The target was an ArsR family transcriptional regulator from the salt-loving archaeon Haloferax. The site was a largely helical surface and the loop running from Ser41 to Thr45, and the binder was a nanobody.

Target sequence: MTSNMSGEPHTARSDRESLDQLFALLSHHYRRQILVLLAASNPRTVDAVTQVCLGSREGGREEERIRIGLHHVHLPKLEAEGYLEWDQTTDTIRRGQDFEAIEPALELLTAHPDALPGTWP

Starting nanobody: EVQLQASGGGLVQPGGSLRLSCAASGIDFRFDVMSWYRQAPGKQREVVATIELVGGKKYQDSVEGRFTISRDMAKNTVYLQMNSLKPEDTAVYFCNAQLESLDVTEYWGQGTQVTVSS

A model of the two together, with the target as the first chain:
């Protein structure tokens, strides 16, 4: 890897690949909900996120399923792309180093949910 | 200091319309839940409409189809459009907002009077 003038690498993901990856991350409603919550307020506990994802459903088994999915699938996917940082000791999440790159898109969709054919987030 | 300022109340005839506004100030975040409550004389305060950042809009049965809650994220303001008003809608209307970051925090605004009478 070579550094250029500002120390920024030339190996950044192509614009097409970056957009594809963003939409892949947004393809699951729990990941959309996590990102919208982080855009609104930072940091969040995983417990609070779990309750939002659970919504009006009764807890127990369903809550456990959501918590397992967050811990094993959704939080790792978002952390791997730099959109959040997950402190597993305190089980809290905060905006990651790359969150600001997607924040304008999140705000746009949140402000204009009627532009989508379904429910945002 | 976080403040919720409700406005838009007044006197209207049955069948009329009003639009309530509740502007939030003193915040650098967005609320998870914003709601309108009302309290008629001698009665308990009751939820009328709720808009959730995640979860959409919810309405009390008696107002569904007549009232619409909406939110302007840029202005940190929640609205209640009240159409086809009835005398039983007469009450003081309050806005409420909730945030759950590390803890749940709840805020209440001052009330605004809505009176529906001929």
């Amino acid at each position: 890897m070579t550094s250029n003038m500002s120390g920024e690498p030339h190996t950044a993901r192509s614009d097409r690949e970056s957009l594809d990856q963003l939409f892949a991350l947004l393809s699951h409603h729990y990941r959309r909900q996590i990102l919208v919550l982080l855009a609104a307020s930072n940091p969040r506990t995983v417990d609070a996120v779990t309750q939002v994802c659970l919504g009006s459903r009764e807890g127990g088994r369903e809550e456990e399923r959501i918590r397992i999915g967050l811990h094993h699938v959704h939080l790792p996917k978002l952390e791997a792309e730099g959109y959040l940082e997950w402190d597993q000791t305190t089980d809290t999440i905060r905006r990651g180093q790359d969150f600001e790159a997607i924040e304008p898109a999140l705000e746009l969709l949140t402000a204009h949910p009627d532009a989508l054919p379904g429910t945002w987030p | 200091e976080v403040q919720l300022q409700a406005s838009g109340g007044g006197l209207v005839q049955p069948g009329g319309s009003l639009r309530l506004s509740c502007a939030a100030s003193g915040i650098d975040f967005r609320f998870d839940v914003m709601s309108w409550y009302r309290q008629a004389p001698g009665k308990q305060r009751e939820v009328v409409a709720t808009i959730e950042l995640v979860g959409g809009k919810k309405y009390q049965d008696s107002v569904e189809g007549r009232f619409t809650i909406s939110r302007d994220m840029a202005k940190n303001t929640v609205y209640l459009q009240m159409n086809s008003l009835k005398p039983e809608d007469t009450a003081v209307y309050f806005c409420n907002a909730q945030l759950e970051s590390l803890d749940v925090t709840e805020y209440w605004g001052q009330g605004t009077q809505v009176t529906v009478s001929s």

Residues are numbered sequentially along each chain, without an antibody numbering scheme. All structures and binding effects described here are computed predictions, not laboratory measurements.

At the start, the nanobody's CDR1 loop met target Ala40 and Arg44, and CDR2 covered a mostly nonpolar patch including Val36, Leu37, Val52 and Pro121. CDR3 lay along target Pro43, Arg44 and Ala48. This design was the first lead, and every swap was made in the nanobody.

## Mutant 1: position 30

Swapping Arg30 to Pro in CDR1 gave a mutant predicted to bind far worse. Arg30 had rested against target Ala40, with a hydrogen bond between their backbones, whereas the mutant could not be placed reliably. Proline restricts the backbone and lacks an amide hydrogen, which may have disturbed this particular arrangement.

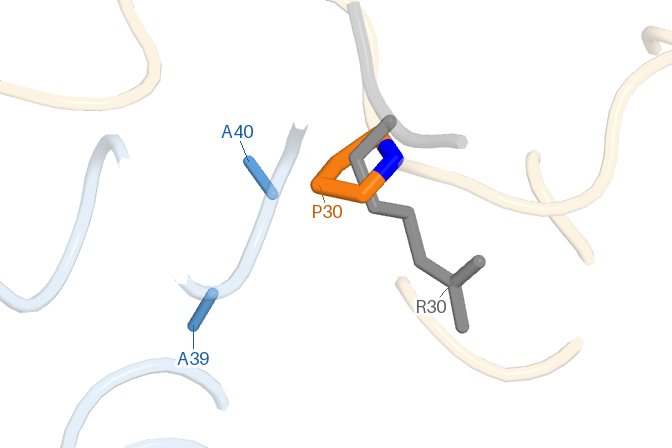
Arg30 to Pro, overlaid on the lead's pose, with the old side chain gray, the new one orange and target Ala39 and Ala40 blue. Here and below, any dashes link polar atoms that lie close in one sampled model; only those that persist from model to model count as bonds in the text.

## Mutant 2: position 30

With Arg30 to Asn, predicted binding was much worse, and no dependable pose emerged. Asparagine can still make a backbone hydrogen bond, so the earlier contact with target Ala40 did not readily explain the loss.

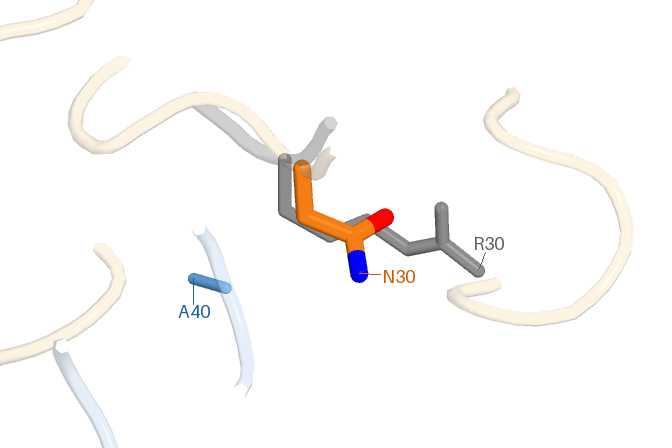
Arg30 to Asn beside target Ala40.

## Mutant 3: positions 30, 100, 101 and 104

Arg30 to Leu, Glu100 to Tyr, Ser101 to Asn and Val104 to Pro together left predicted binding about the same. Leu30 kept both interactions with target Ala40, so these did not require arginine. In CDR3, Tyr100 exchanged contacts with target Arg44 and Ala48 for packing on Val52. Asn101 retained the hydrogen bond to the target Pro43 backbone and also leaned on Arg44, while position 104 still had no steady partner.

Nanobody Leu99 gained target Ser41, but Leu102 lost target Pro43. Gains and losses may have cancelled, and the swaps were not kept.

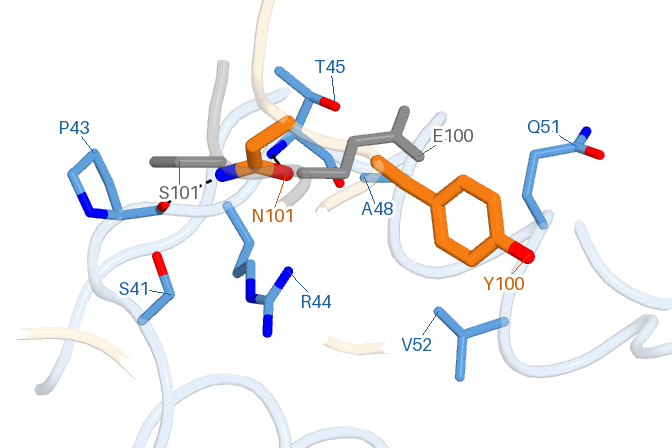
Ser101 to Asn and Glu100 to Tyr, with target Pro43, Arg44, Ala48 and Val52.

## Mutant 4: position 100

The Glu100 to Gln mutant was predicted to bind better and became the current lead. Like glutamate, Gln100 made a backbone hydrogen bond to target Arg44 and packed on Ala48, so the contacts did not explain the gain. The swap removed a negative charge with little change in shape, which may have suited this acidic target.

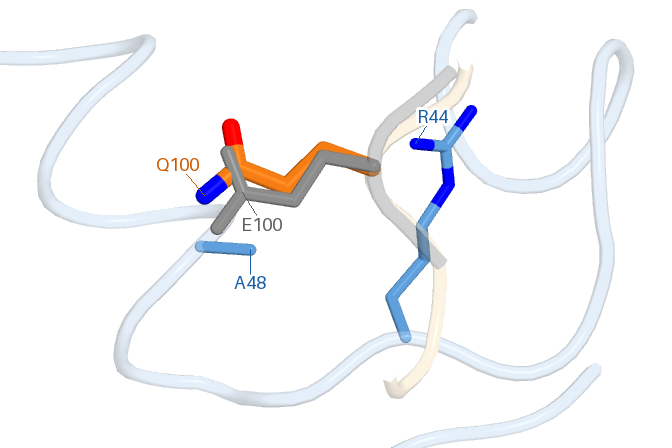
Glu100 to Gln, with target Arg44 and Ala48.

## Mutant 5: positions 29 and 100

Pairing Phe29 to Tyr with Gln100 to Trp gave worse predicted binding. Phe29 had grazed target Ala40 and Ser41, and tyrosine brushed only Ala40. Trp100 preserved the bond to target Arg44 but, like tyrosine at that position, packed on Val52 in place of Ala48. A large ring may have fitted less well there, though the two swaps were not separated.

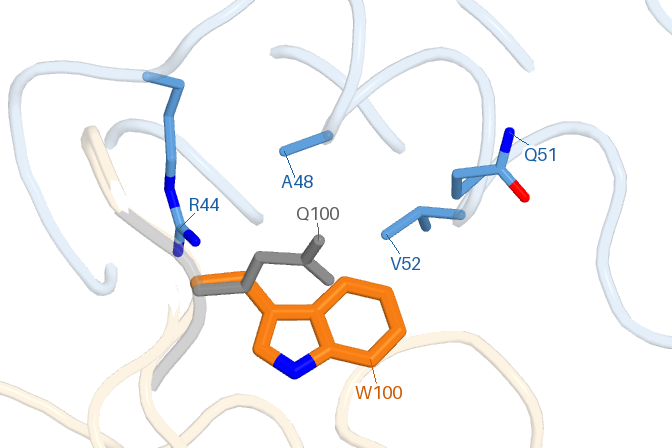
Gln100 to Trp, with target Arg44, Ala48, Gln51 and Val52.

## Mutant 6: positions 30, 32, 54 and 100

The combination of Arg30 to Val, Asp32 to Glu, Val54 to Ala and Gln100 to Trp was predicted to bind far worse. Its placement was uncertain. Asp32 had formed a salt bridge with target Arg44, and glutamate carries that charge one carbon farther out. Val54 had sat among target Gln33, Leu37, Val52 and Pro121, a space alanine would fill less completely. Any of the swaps could have contributed.

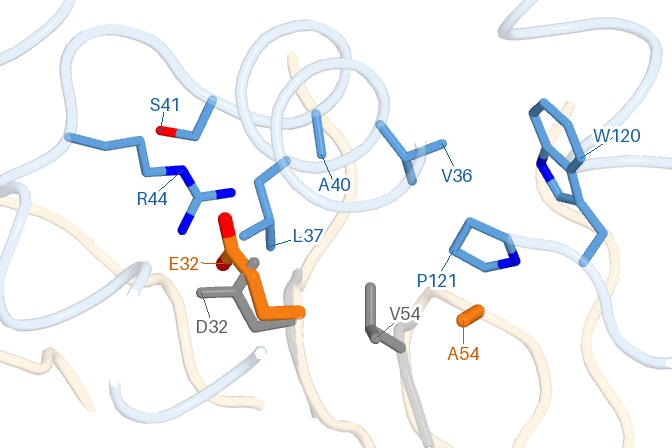
Val54 to Ala and Asp32 to Glu, overlaid on the lead's pose, with target Leu37, Arg44 and Pro121.

## Mutant 7: positions 30, 53, 99 and 101

Predicted binding was far worse with Arg30 to Leu, Leu53 to Glu, Leu99 to Val and Ser101 to Met. No convincing complex was found. Leu53 had packed on target Val36, a poor neighbor for a charged glutamate, making that swap a plausible cause. However, the mutant also shortened Leu99 at target Ser41 and put a long side chain where Ser101 had skimmed the target loop.

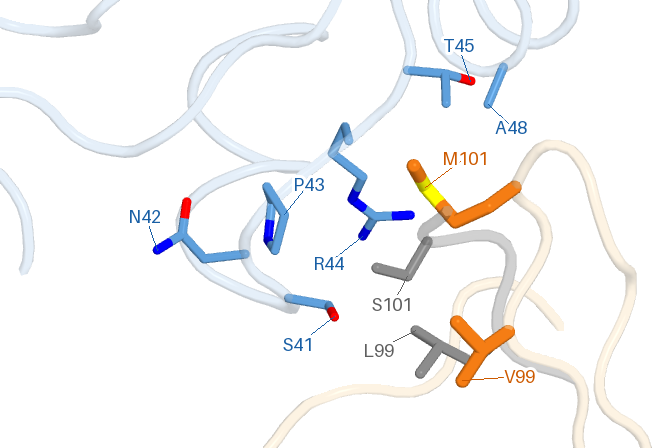
Ser101 to Met and Leu99 to Val, overlaid on the lead's pose, with target Ser41 to Thr45 and Ala48.

## Mutant 8: positions 32 and 101

Asp32 to Asn with Ser101 to Gly was predicted to bind much worse, leaving the pose unresolved. Asparagine resembles aspartate in size but lacks the charge for a salt bridge to target Arg44. Since Ser101 had touched the target only lightly, the lost charge was the likelier cause.

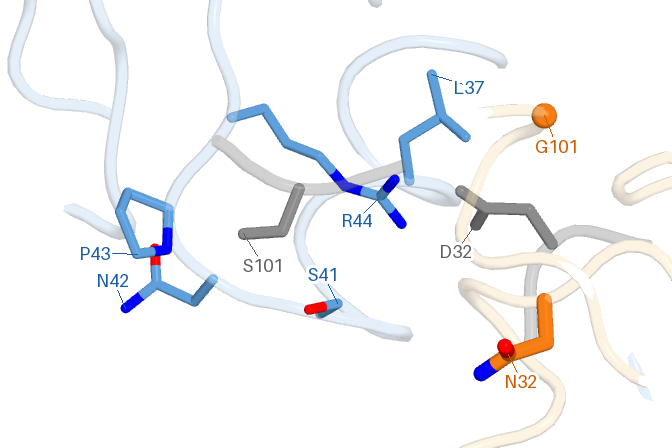
Ser101 to Gly and Asp32 to Asn, overlaid on the lead's pose, with target Ser41, Pro43 and Arg44.

## Mutant 9: positions 30 and 53

A mutant carrying Arg30 to Glu and Leu53 to Ser was predicted to bind far worse. It had no reliable pose. One swap reversed the charge beside target Ala40, and the other removed the nonpolar bulk covering target Val36. Either could have been costly.

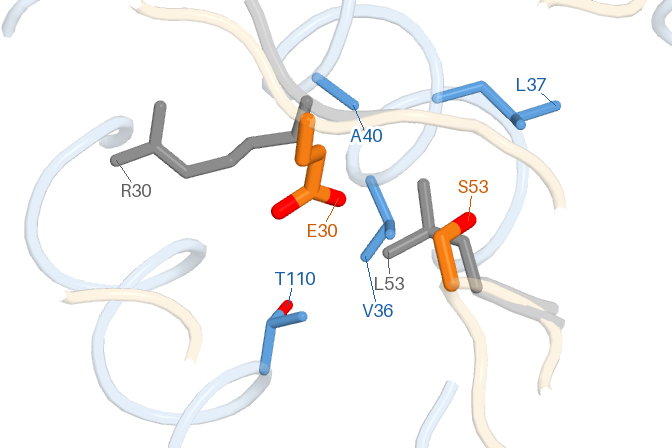
Leu53 to Ser and Arg30 to Glu, overlaid on the lead's pose, with target Val36, Leu37, Ala40 and Thr110.

## Mutant 10: positions 30 and 52

Together, Arg30 to Pro and Glu52 to Arg were predicted to bind better, and both entered the current lead. Pro30 gave up target Ala40 and packed on Thr110, while nanobody Phe29 settled against target Val36, Ala39 and Ala40. This fuller use of the aromatic ring may have outweighed the lost backbone bond.

Nanobody position 52, in CDR2, had no steady contact before or after, although its charge reversal may have suited the acidic target. Pro30 alone had fared badly in the starting design, so its effect appeared to depend on Arg52, Gln100 or both.

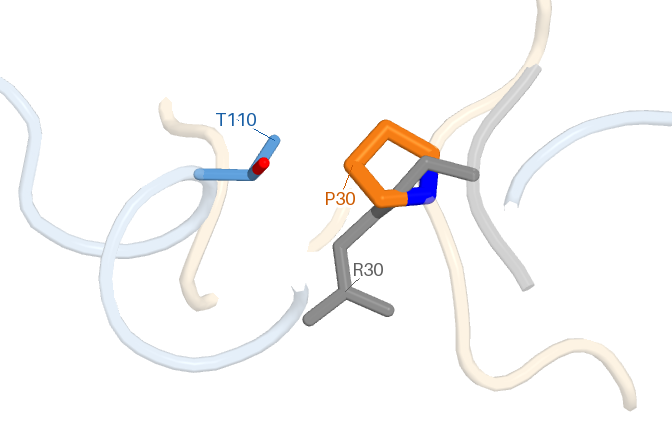
Arg30 to Pro beside target Thr110, with the old binder overlaid on the new pose.

## Mutant 11: positions 29, 53, 54 and 99

Swapping Phe29 to Trp, Leu53 to Met, Val54 to Leu and Leu99 to His made predicted binding far worse. The mutant found no well-defined position. Phe29 had been nestled among target Val36, Ala39, Ala40, Glu107 and Thr110, and Val54 was also closely surrounded. Larger side chains may have crowded these sites, but the other two swaps could not be excluded.

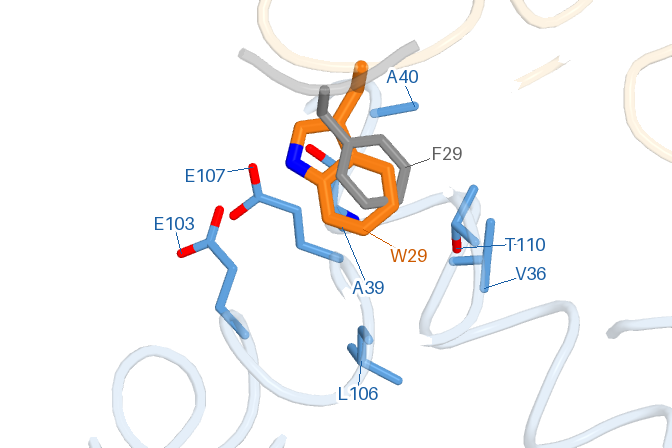
Phe29 to Trp, with target Val36, Ala39, Ala40, Glu107 and Thr110.

## Mutant 12: position 32

On its own, Asp32 to Met was predicted to bind far worse, with no trustworthy pose. Asp32 had hydrogen-bonded to target Ser41 and paired with Arg44, roles for which neutral, nonpolar methionine is ill suited. This single swap was the clearest evidence that aspartate mattered here.

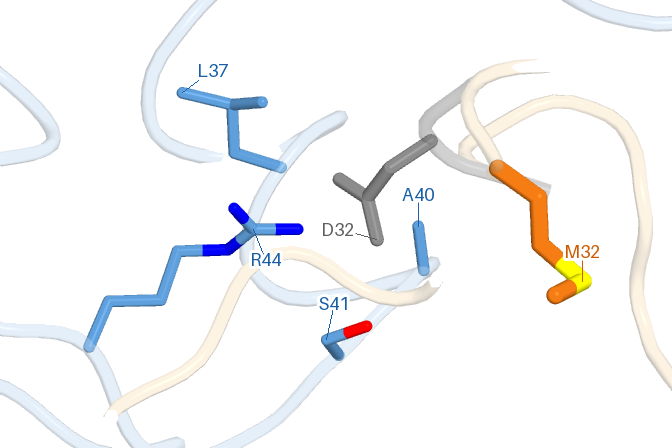
Asp32 to Met, overlaid on the lead's pose, with target Leu37, Ala40, Ser41 and Arg44.

## Mutant 13: position 99

Leu99 to Ile resulted in worse predicted binding. Leucine had brushed target Ala40 and Ser41, and isoleucine reached only Ser41. Nanobody Asp32 also lost its bond to target Ser41, and framework Ala74 lost target Ala111. Branching closer to the backbone may have nudged the surrounding interface.

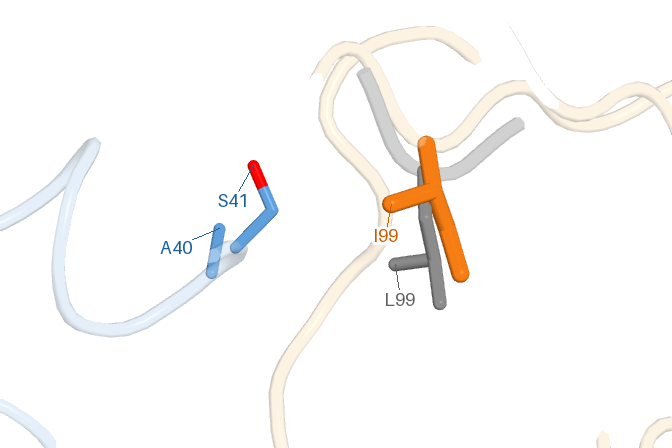
Leu99 to Ile, with target Ala40 and Ser41.

## Mutant 14: position 101

Ser101 to Gly made essentially no difference to predicted binding and was not adopted. Serine had hydrogen-bonded to the backbone of target Asn42 and Pro43, whereas glycine merely grazed Ser41 and Pro43. Those bonds therefore seemed dispensable, which also pointed to Asn32 as the liability in mutant 8.

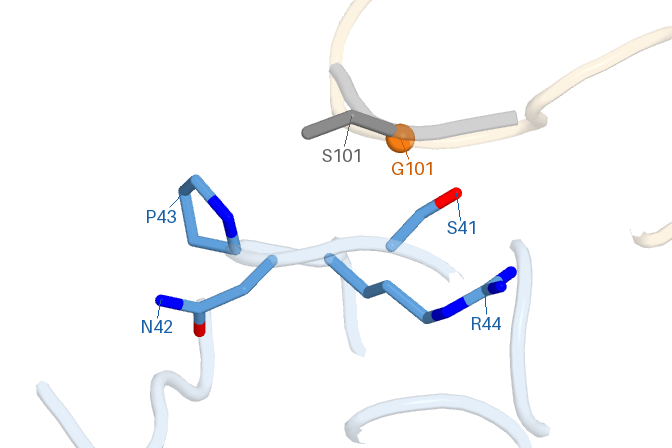
Ser101 to Gly, with target Ser41, Asn42, Pro43 and Arg44.

## Mutant 15: positions 54 and 101

The pair Val54 to Thr and Ser101 to Lys was predicted to bind much worse. No settled pose was obtained. Threonine matches valine in shape but would bring a hydroxyl toward target Leu37, Val52 and Pro121. Lysine would place a long, positive side chain near target Arg44. Either mismatch could have been responsible.

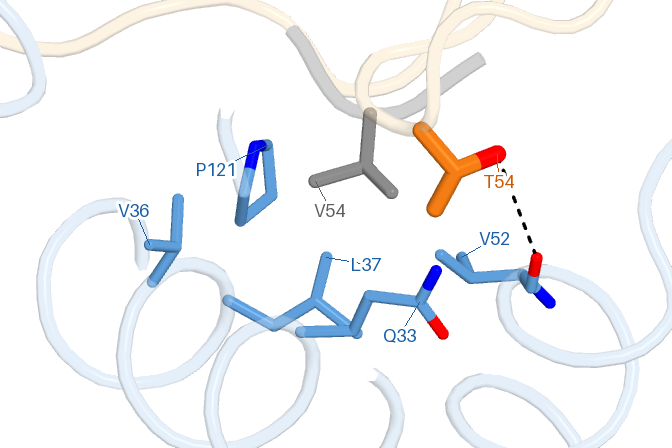
Val54 to Thr, with target Gln33, Val36, Leu37, Val52 and Pro121.

## Mutant 16: positions 28, 33, 98 and 101

With Asp28 to Thr, Val33 to Ser, Gln98 to Lys and Ser101 to Gly, the nanobody was predicted to bind better, and all four swaps passed into the current lead. Thr28 packed on target Glu107, which the previously unengaged aspartate might have repelled. Positions 33 and 98 still lacked steady contacts, and Gly101 traded serine's hydrogen bonds for light contact with the target loop.

The pose also shifted. Nanobody Phe29 left target Val36 and gained Glu103, Pro30 moved from target Thr110 to Val36, and Ala74 met target Pro113. Nanobody Asp32 lost its bond to target Ser41. Because Gly101 alone had changed little, the gain probably involved the other swaps, though none was isolated.

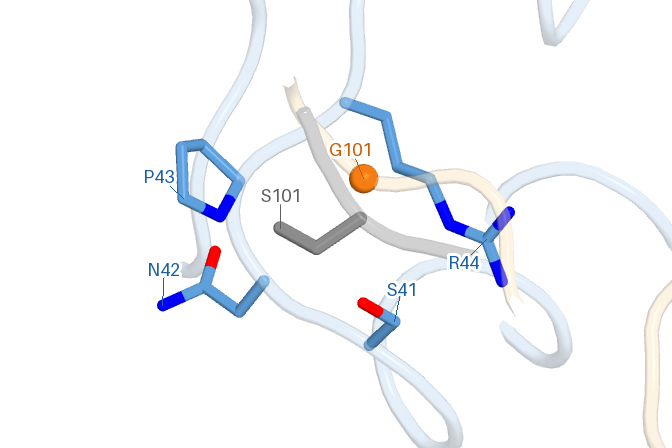
Ser101 to Gly, with target Ser41 through Arg44.

## Mutant 17: positions 29, 30, 99 and 101

Phe29 to Asp, Pro30 to Ala, Leu99 to Phe and Gly101 to Gln were together predicted to bind far worse. In a shifted pose, Asp29 touched only target Ala40 and Ser41, abandoning the broad surface phenylalanine had covered, including acidic Glu103 and Glu107. Nanobody Thr28 and Ala74 lost their contacts, and Phe99 only brushed target Ser41.

Ala30 restored the backbone bond to target Ala40, Gln101 hydrogen-bonded to target Ser41 and Asn42, and Val54 gained target Leu37 and Pro121. These additions did not compensate, plausibly because the aromatic packing was worth more.

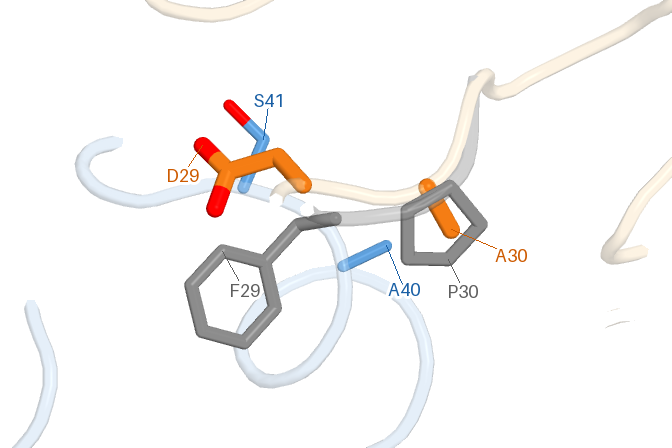
Phe29 to Asp and Pro30 to Ala, with target Ala40 and Ser41 and the old binder overlaid on the new pose.

## The resulting design

Mutant 16 was the best overall, predicted to bind far better than the start and modelled with a confident interface. It carried Thr28, Pro30, Ser33, Arg52, Lys98, Gln100 and Gly101.

Final nanobody: EVQLQASGGGLVQPGGSLRLSCAASGITFPFDSMSWYRQAPGKQREVVATIRLVGGKKYQDSVEGRFTISRDMAKNTVYLQMNSLKPEDTAVYFCNAKLQGLDVTEYWGQGTQVTVSS

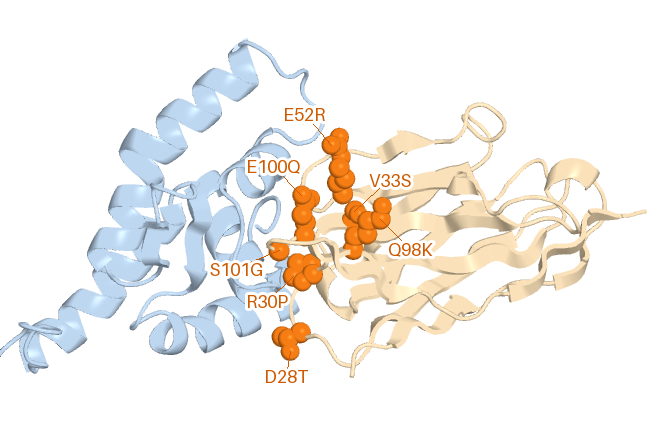
The final complex, with the target pale blue, the nanobody pale orange and side chains that differ from the start as orange spheres.

The predictions favored an aromatic ring at nanobody position 29, with phenylalanine spanning target Ala39, Ala40, Glu103, Leu106, Glu107 and Thr110. It was flanked by neutral Thr28 on target Glu107 and by Pro30 on target Val36, although proline depended on context. They also favored a short acidic side chain at position 32, paired with target Arg44.

In CDR2, the favored residues were nonpolar Leu53, on target Leu37 and Pro121, and Val54, on target Gln33, Val52 and Gly55. Nanobody Arg52 bonded to the target Gly55 backbone, and framework Met73 and Ala74 extended the packing to target Thr110, Pro121 and Pro113. In CDR3, Leu99, neutral Gln100 and Leu102 met target Ser41, Arg44 and Pro43, respectively, while position 101 needed no side chain.

The predictions argued against replacing Asp32 or putting isoleucine at 99. They also disfavored polar or resized residues at 53 and 54 and replacements for Phe29, though these were tested only in combinations. Every accepted step removed an acidic residue, suggesting that negative charge was best limited on this nanobody, with Asp32 the exception to keep.